# Nanobody variants against a dioxygenase ferredoxin

A tryptophan on a strand, next to a glycine and just beyond a proline-bearing loop, was the landmark of this site. The target was the ferredoxin component of the naphthalene 1,2-dioxygenase/salicylate 5-hydroxylase systems from Planctomycetota, and the binder was a 118-residue nanobody.

Target sequence: MPNTDWLPAAELADVPPGTAAEAVVGDAIVALVNVNGDIHALDGMCAHQGGPLGRGKLEGCTLTCPWHGWQYDAMTGQQLLSQHIRQRRYPVRIEGGTILVRLSDG

Starting nanobody: EVQLVESGGGVVQPGGSLRLSCAASGFTSDNVVDYWYRQAAGIERELIAIINSDGETDYVDSVKGRFTISRDNSENTMYLQMNSLRAEDTGLYYCARFDIVTWEPRYWGQGTLVTVSS

The predicted pose of the binder on its target:
Amino acid sequence: MPNTDWLPAAELADVPPGTAAEAVVGDAIVALVNVNGDIHALDGMCAHQGGPLGRGKLEGCTLTCPWHGWQYDAMTGQQLLSQHIRQRRYPVRIEGGTILVRLSDG
Amino acid sequence: EVQLVESGGGVVQPGGSLRLSCAASGFTSDNVVDYWYRQAAGIERELIAIINSDGETDYVDSVKGRFTISRDNSENTMYLQMNSLRAEDTGLYYCARFDIVTWEPRYWGQGTLVTVSS
Repeated sequence: MPNTDWLPAAELADVPPGTAAEAVVGDAIVALVNVNGDIHALDGMCAHQGGPLGRGKLEGCTLTCPWHGWQYDAMTGQQLLSQHIRQRRYPVRIEGGTILVRLSDG
Repeated sequence: EVQLVESGGGVVQPGGSLRLSCAASGFTSDNVVDYWYRQAAGIERELIAIINSDGETDYVDSVKGRFTISRDNSENTMYLQMNSLRAEDTGLYYCARFDIVTWEPRYWGQGTLVTVSS
């Protein structure tokens, strides 16, 4: 069943600008990235071999997976080498200092 | 002190070949990921090749089949073999290294210039 609710993912204070964080949202692992104050949410399982993308290194708009070094555009999810690989993006909302994520279209 | 120094750039005719080298020093770990980037005039720096700690490689589509990234850990050096060069390959080529254990910022070289002109 798709989940159309906004689910808590993390506190905004725990994802300061220039950082990434891993969050468990419902049954999904989500990568939260703070690009200059703008929070984005991506599928947290790296497309390469499922590495923990939210535990990766954010440098500007580039997110690097810590397992094998594959790199993604943090805002779009686009892999920097292959035009055929894109991490799924999730809608994000900030309410009361809490980052909320919606896993499905509703 | 960690350093990356590129070399091997030059002027070459279309269809020619060059081999770029990136000498690394000051690193104490084998758990690194190495990259080549290039930057042409008026264009953002573009990632073109990766070689990870397990030796797995990948390339941007525009260079697949023409460029080969490799690494010689005993010499602490990585390479980019560039074949079938085209005018659009002209640019400043940078190596970069990320240490996946220490989480240090990505290290960069100063770049080596490749010019492909007829």

Every structure and outcome here was a computed view of the interface, and none was measured at the bench. Residues are numbered sequentially along each chain, without an antibody numbering scheme.

In the starting model, the nanobody's CDR1 lay against target Gly69 and Gln71, while CDR2 gathered around target Trp70 and reached His48, His68 and Leu81. CDR3 covered target residues between Arg55 and Pro66. Each round made one replacement in the parent, meaning the best design up to that point.

1. With p.Ile50Thr in CDR2, the nanobody was predicted to associate with the target less readily than the parent did. Ile50 had rested against target Gly69, Trp70 and Leu81, whereas the variant could not be placed reliably. Threonine is smaller and more polar, so it probably made a poorer cover for this hydrophobic patch. Ile50 stayed.

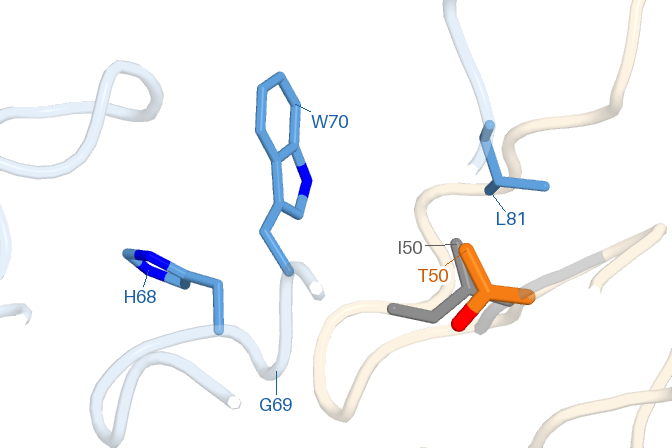
The p.Ile50Thr replacement, with the old side chain in gray, the new one in orange, and target His68, Gly69, Trp70 and Leu81 in blue. Only one of the repeated predictions is pictured each time, with dashes for its possible hydrogen bonds; some don't hold up in repeat predictions, and the text doesn't count them.

2. The binder carrying p.Ile100Leu in CDR3 was a stronger predicted hit than the parent. Ile100 had only grazed target Pro66 and Trp67, but leucine settled onto Pro66. Moving the side-chain branch away from the backbone may have let it meet the proline ring more fully. Elsewhere, binder Ile50, Asp58 and Trp103 lost contact with target Gly69, Leu81 and Arg55, respectively. This variant became the parent.

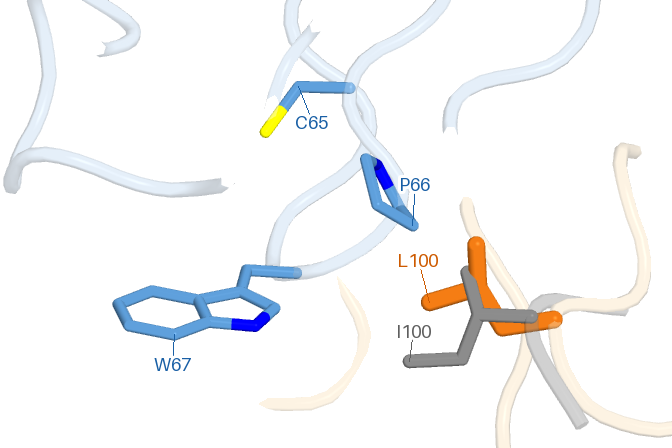
The p.Ile100Leu replacement beside target Cys65, Pro66 and Trp67.

3. When p.Asp54His was introduced into CDR2, the modelled complex was about as tight as before. Both side chains merely brushed target His68, which suggested a rim position with little stake in the interface. Other CDR2 residues gained some packing, while binder Trp103 and Arg106 lost hydrogen bonds to target Lys57 and Gln71. The parent was retained.

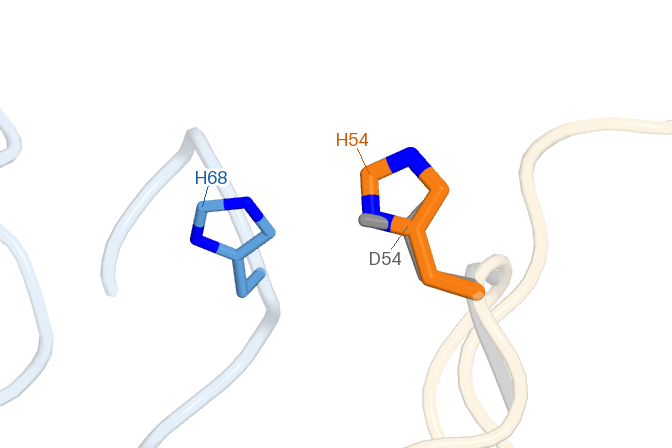
The p.Asp54His replacement near target His68.

4. In CDR1, p.Val33Leu was predicted to impair binding severely. Val33 had sat on target Gly69, and the variant gave no trustworthy arrangement of the complex. Because glycine has no side chain, a residue facing it lies against the target's backbone, and I suspect that valine's compact shape suited this close approach. Valine was kept.

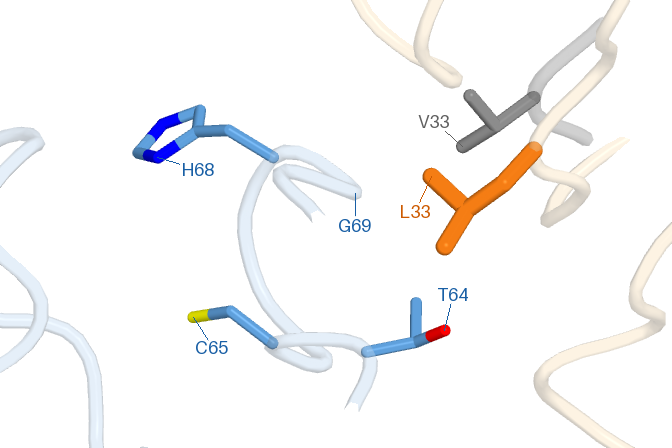
The p.Val33Leu replacement with target Thr64, Cys65, His68 and Gly69.

5. The p.Ile50Val variant was expected to associate less readily than the parent. In this parent, Ile50 touched target Trp70 and Leu81; with valine, the binder's placement was uncertain. Valine kept the hydrophobic character but was shorter by a carbon. Taken with the threonine result, that pointed to reach as a requirement here, and the replacement was dropped.

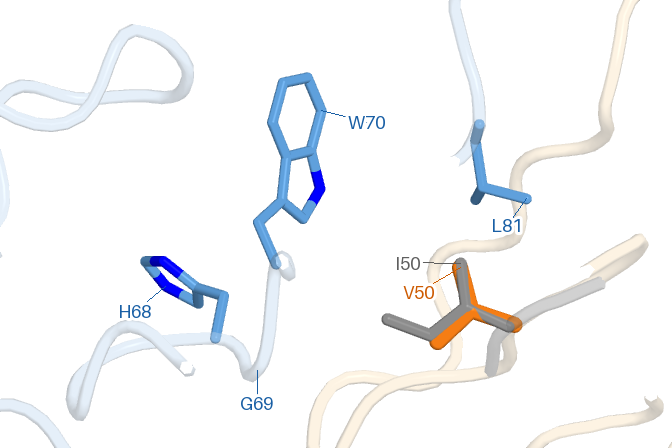
The p.Ile50Val replacement with target His68, Gly69, Trp70 and Leu81.

6. The binder with p.Asp58Phe in CDR2 was a far weaker computed hit than the parent. Asp58 had lain against target Trp70. Although two aromatic rings can pack well together, no dependable complex emerged for this variant. The ring may have been too bulky, or a polar group may have been preferable, but there were no contacts to settle the matter. Asp58 remained.

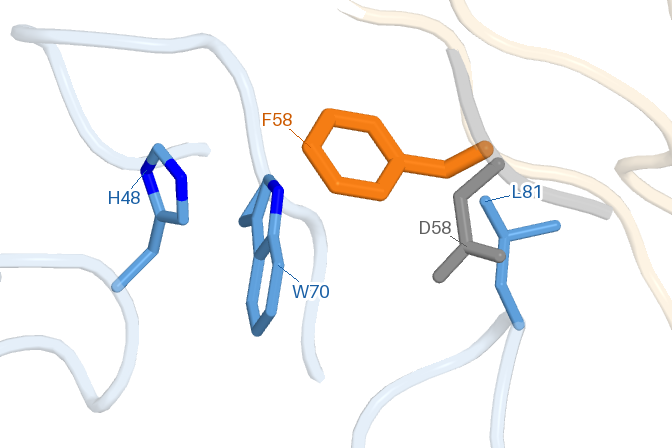
The p.Asp58Phe replacement near target His48, Trp70 and Leu81.

7. When p.Asp58Met was introduced, the predicted complex was weaker. Methionine preserved the contact with target Trp70 and extended to Gln79 and Leu81, while binder Arg106 lost its hydrogen bond to target Gln71. Broader packing thus brought no benefit, perhaps because the small, charged aspartate suited this spot better than a hydrophobic side chain. The parent stood.

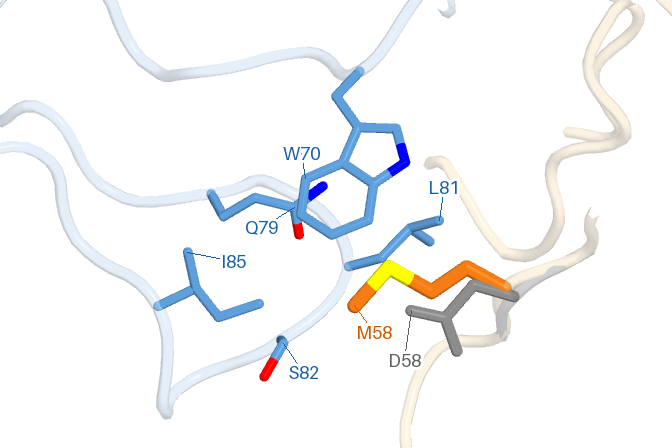
The p.Asp58Met replacement among target Trp70, Gln79, Leu81, Ser82 and Ile85.

8. In CDR3, p.Arg106Thr was predicted to improve binding greatly. Arginine had packed against target Glu59, formed a salt bridge and a backbone hydrogen bond with it, and hydrogen-bonded to target Gln71. Threonine kept the backbone bond and offered its own hydrogen bond to Glu59. A short hydroxyl side chain has much less freedom to lose on binding, which may have outweighed the salt bridge. Target Trp70 also exchanged its contact with binder Asp58 for one with Asn52. Thr106 was carried forward.

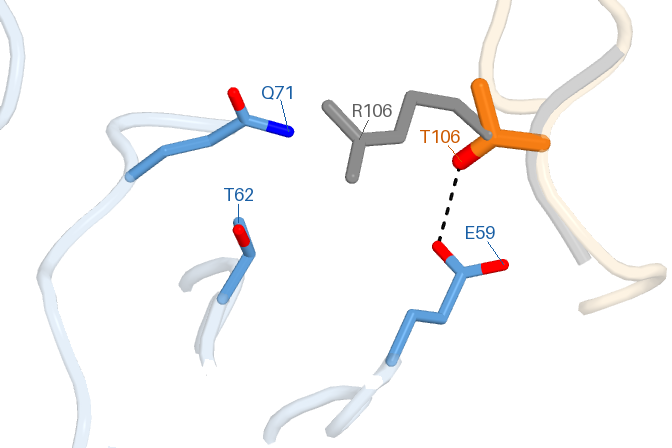
The p.Arg106Thr replacement with target Glu59, Thr62 and Gln71.

9. The p.Thr106Tyr variant was computed to associate far less readily than its parent. Tyrosine leaned on target Glu59 and hydrogen-bonded to target Thr64 and Gln71, but gave up threonine's hydrogen bonding to Glu59, including the backbone bond. Arginine and threonine had shared that bond, so its loss was a plausible cause, although packing shifted elsewhere too. Threonine stayed.

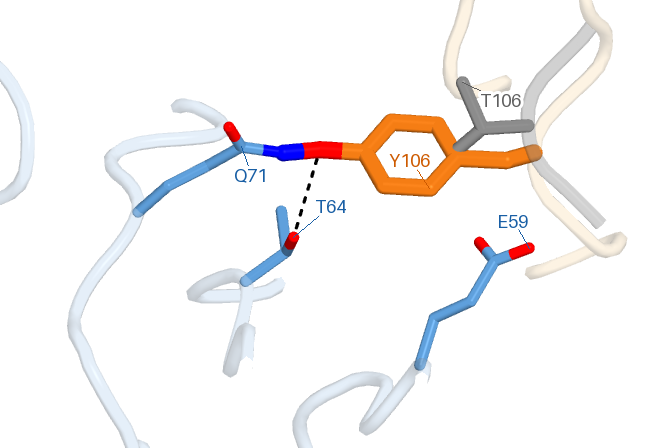
The p.Thr106Tyr replacement with target Glu59, Thr64 and Gln71.

10. The binder with p.Trp103Met in CDR3 was a stronger predicted hit than the parent. Like tryptophan, methionine lay against target Gly56, Lys57 and Pro66 and made a backbone hydrogen bond to Lys57, so its own contacts did not explain the gain. The flexible chain may have let its neighbours settle, since binder Leu100 now reached target Trp67. Binder Asp58 also returned to target Trp70 as Asn52 left it. This became the parent.

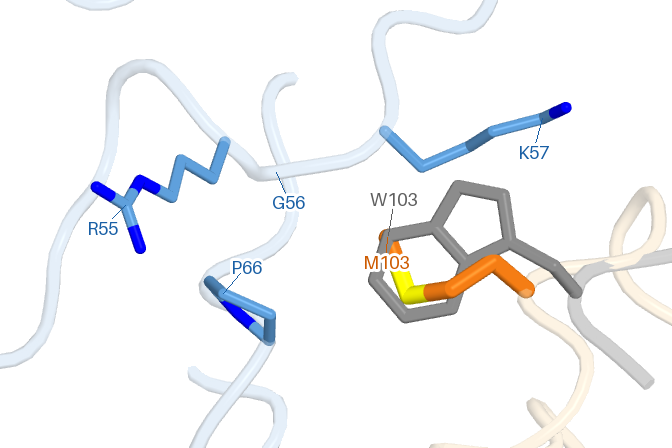
The p.Trp103Met replacement beside target Arg55, Gly56, Lys57 and Pro66.

11. When p.Val33Leu was introduced into this newer parent, the modelled complex was much weaker. Leucine touched target His68 as well as Gly69, and the binder gained packing on target Leu81. In CDR3, however, Leu100 left target Trp67, and Met103 left target Gly56 and Pro66. The longer side chain seemed to shift the binder at that loop's expense, and it was again set aside.

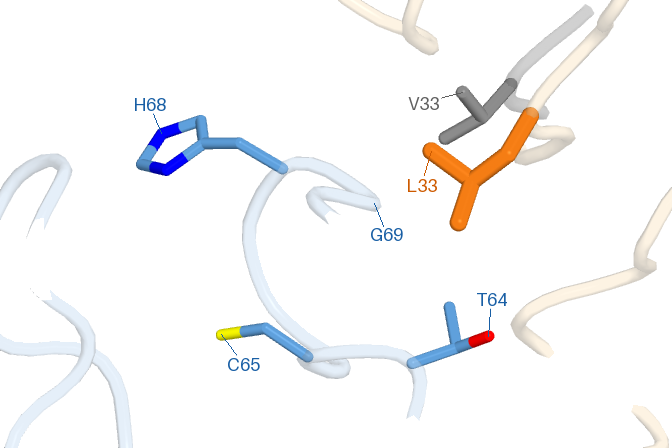
The p.Val33Leu replacement in the newer parent, with target Thr64, Cys65, His68 and Gly69.

12. The p.Asp58Val replacement was expected to impair binding. Valine touched target Leu81 but lost aspartate's contact with Trp70. That loss could not be the whole story at this position, because methionine had kept the contact and still fallen behind. What all three replacements shared was the exchange of a carboxylate for a hydrophobic group, which seemed the likelier cause. Asp58 was retained.

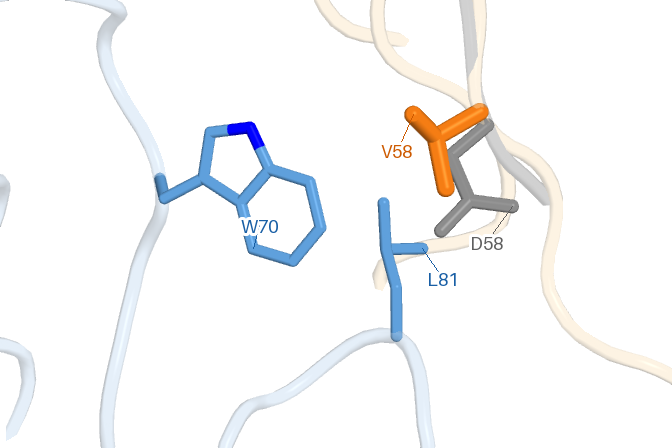
The p.Asp58Val replacement next to target Trp70 and Leu81.

13. The p.Ile50Tyr variant was predicted to associate about as readily as the parent. Tyrosine covered target Trp70 and Leu81, as isoleucine had, and added a hydrogen bond to Trp70, while binder Asp58 lost its contact there. This fitted the idea that position 50 needed enough length to span the patch and could accept more. With no clear advantage, tyrosine was not carried forward.

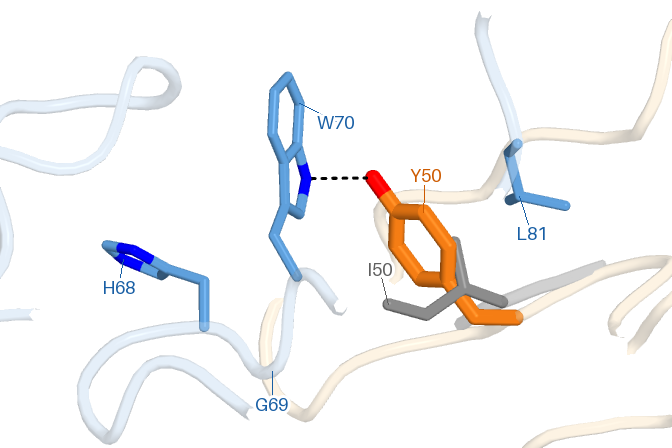
The p.Ile50Tyr replacement with target His68, Gly69, Trp70 and Leu81.

14. The binder with p.Tyr35Met in CDR1 was a far weaker computed hit than the parent. Tyr35 had hydrogen-bonded to the backbone of target Gly69 and packed against Gln71. Methionine lacked the hydroxyl for that bond and scarcely reached Gln71, so the replacement probably removed an anchor. New contacts from binder Asp58 to target Leu81 and from binder Asp61 to target Gln83 did not compensate. Tyr35 stayed.

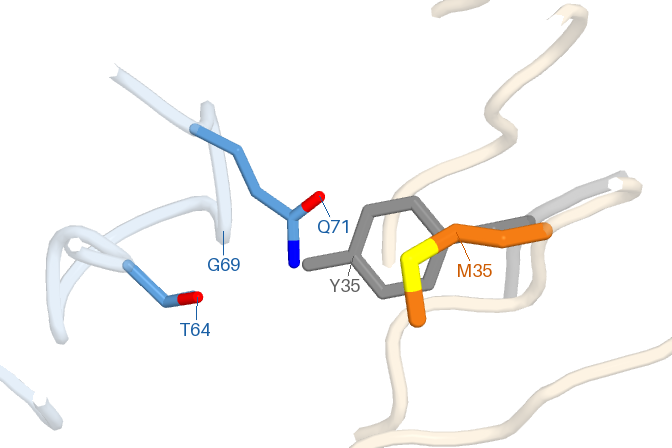
The p.Tyr35Met replacement with target Thr64, Gly69 and Gln71.

15. When p.Glu104His was introduced into CDR3, the predicted strength of the complex hardly changed. Either side chain made only glancing contact with target Lys57, suggesting that the glutamate's charge had contributed little despite the nearby lysine. A hydrogen bond appeared between binder Asp61 and target Gln83 without evident benefit, and the parent was kept.

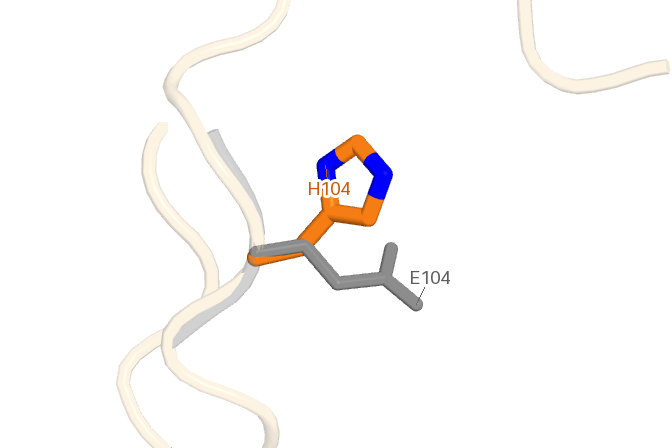
The p.Glu104His replacement, with no target residue near enough to be drawn.

16. The p.Val33Trp replacement was predicted to impair binding. Where valine had touched target Gly69, tryptophan also spread over Thr64, Pro66 and His68, and the framework and CDR2 gained contacts. Yet binder Phe98 lost target Thr64, and binder Leu100 lost Pro66 and Trp67. Like leucine, tryptophan appeared to displace CDR3, though its wider packing may have softened the penalty. Val33 remained.

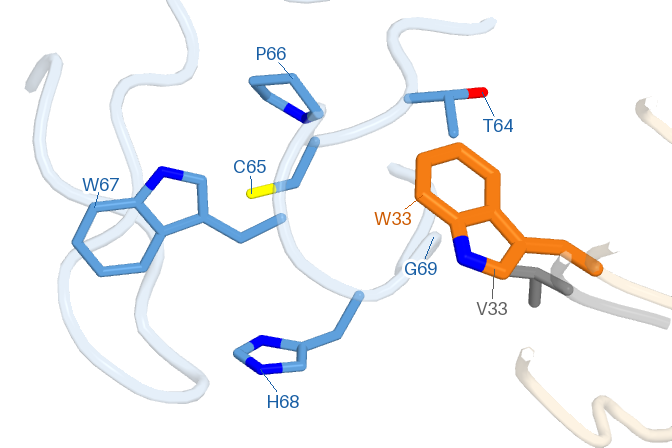
The p.Val33Trp replacement with target Thr64, Cys65, Pro66, Trp67, His68 and Gly69.

The highest-ranked design was the variant from round 10, which combined p.Ile100Leu, p.Trp103Met and p.Arg106Thr. Its interface was modelled with confidence, and its predicted binding was far better than that of the starting nanobody.

Final sequence: EVQLVESGGGVVQPGGSLRLSCAASGFTSDNVVDYWYRQAAGIERELIAIINSDGETDYVDSVKGRFTISRDNSENTMYLQMNSLRAEDTGLYYCARFDLVTMEPTYWGQGTLVTVSS

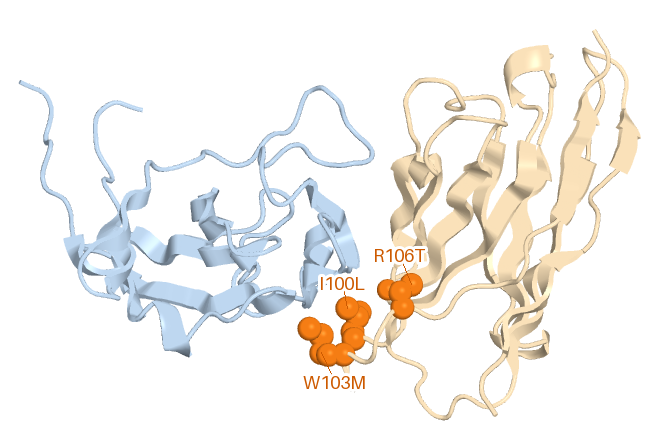
The whole final complex, with the target in pale blue, the binder in pale orange, and the side chains changed by p.Ile100Leu, p.Trp103Met and p.Arg106Thr as orange spheres.

For a binder to this site, the predictions favored a compact valine at position 33 against target Gly69, and a tyrosine at 35 to bond to that glycine's backbone and pack on Gln71. Target Trp70 and Leu81 called for a side chain with enough reach at binder position 50, either isoleucine or tyrosine, with aspartate alongside at 58. In CDR3, the preferred residues were leucine at 100 on target Pro66 and Trp67, flexible methionine at 103 on target Gly56, Lys57 and Pro66, and above all threonine at 106, hydrogen-bonded to target Glu59. Binder Tyr37, Leu47, Glu56 and Phe98 also made contacts in the final model, but were never varied.

The predictions argued against enlarging binder residue 33, shortening 50, making 58 hydrophobic, or giving up the hydrogen bonds from Tyr35 and Thr106, while the rim positions 54 and 104 accepted histidine with little effect. Extra contacts alone were a poor guide, particularly when they came at the cost of CDR3's packing around target Pro66.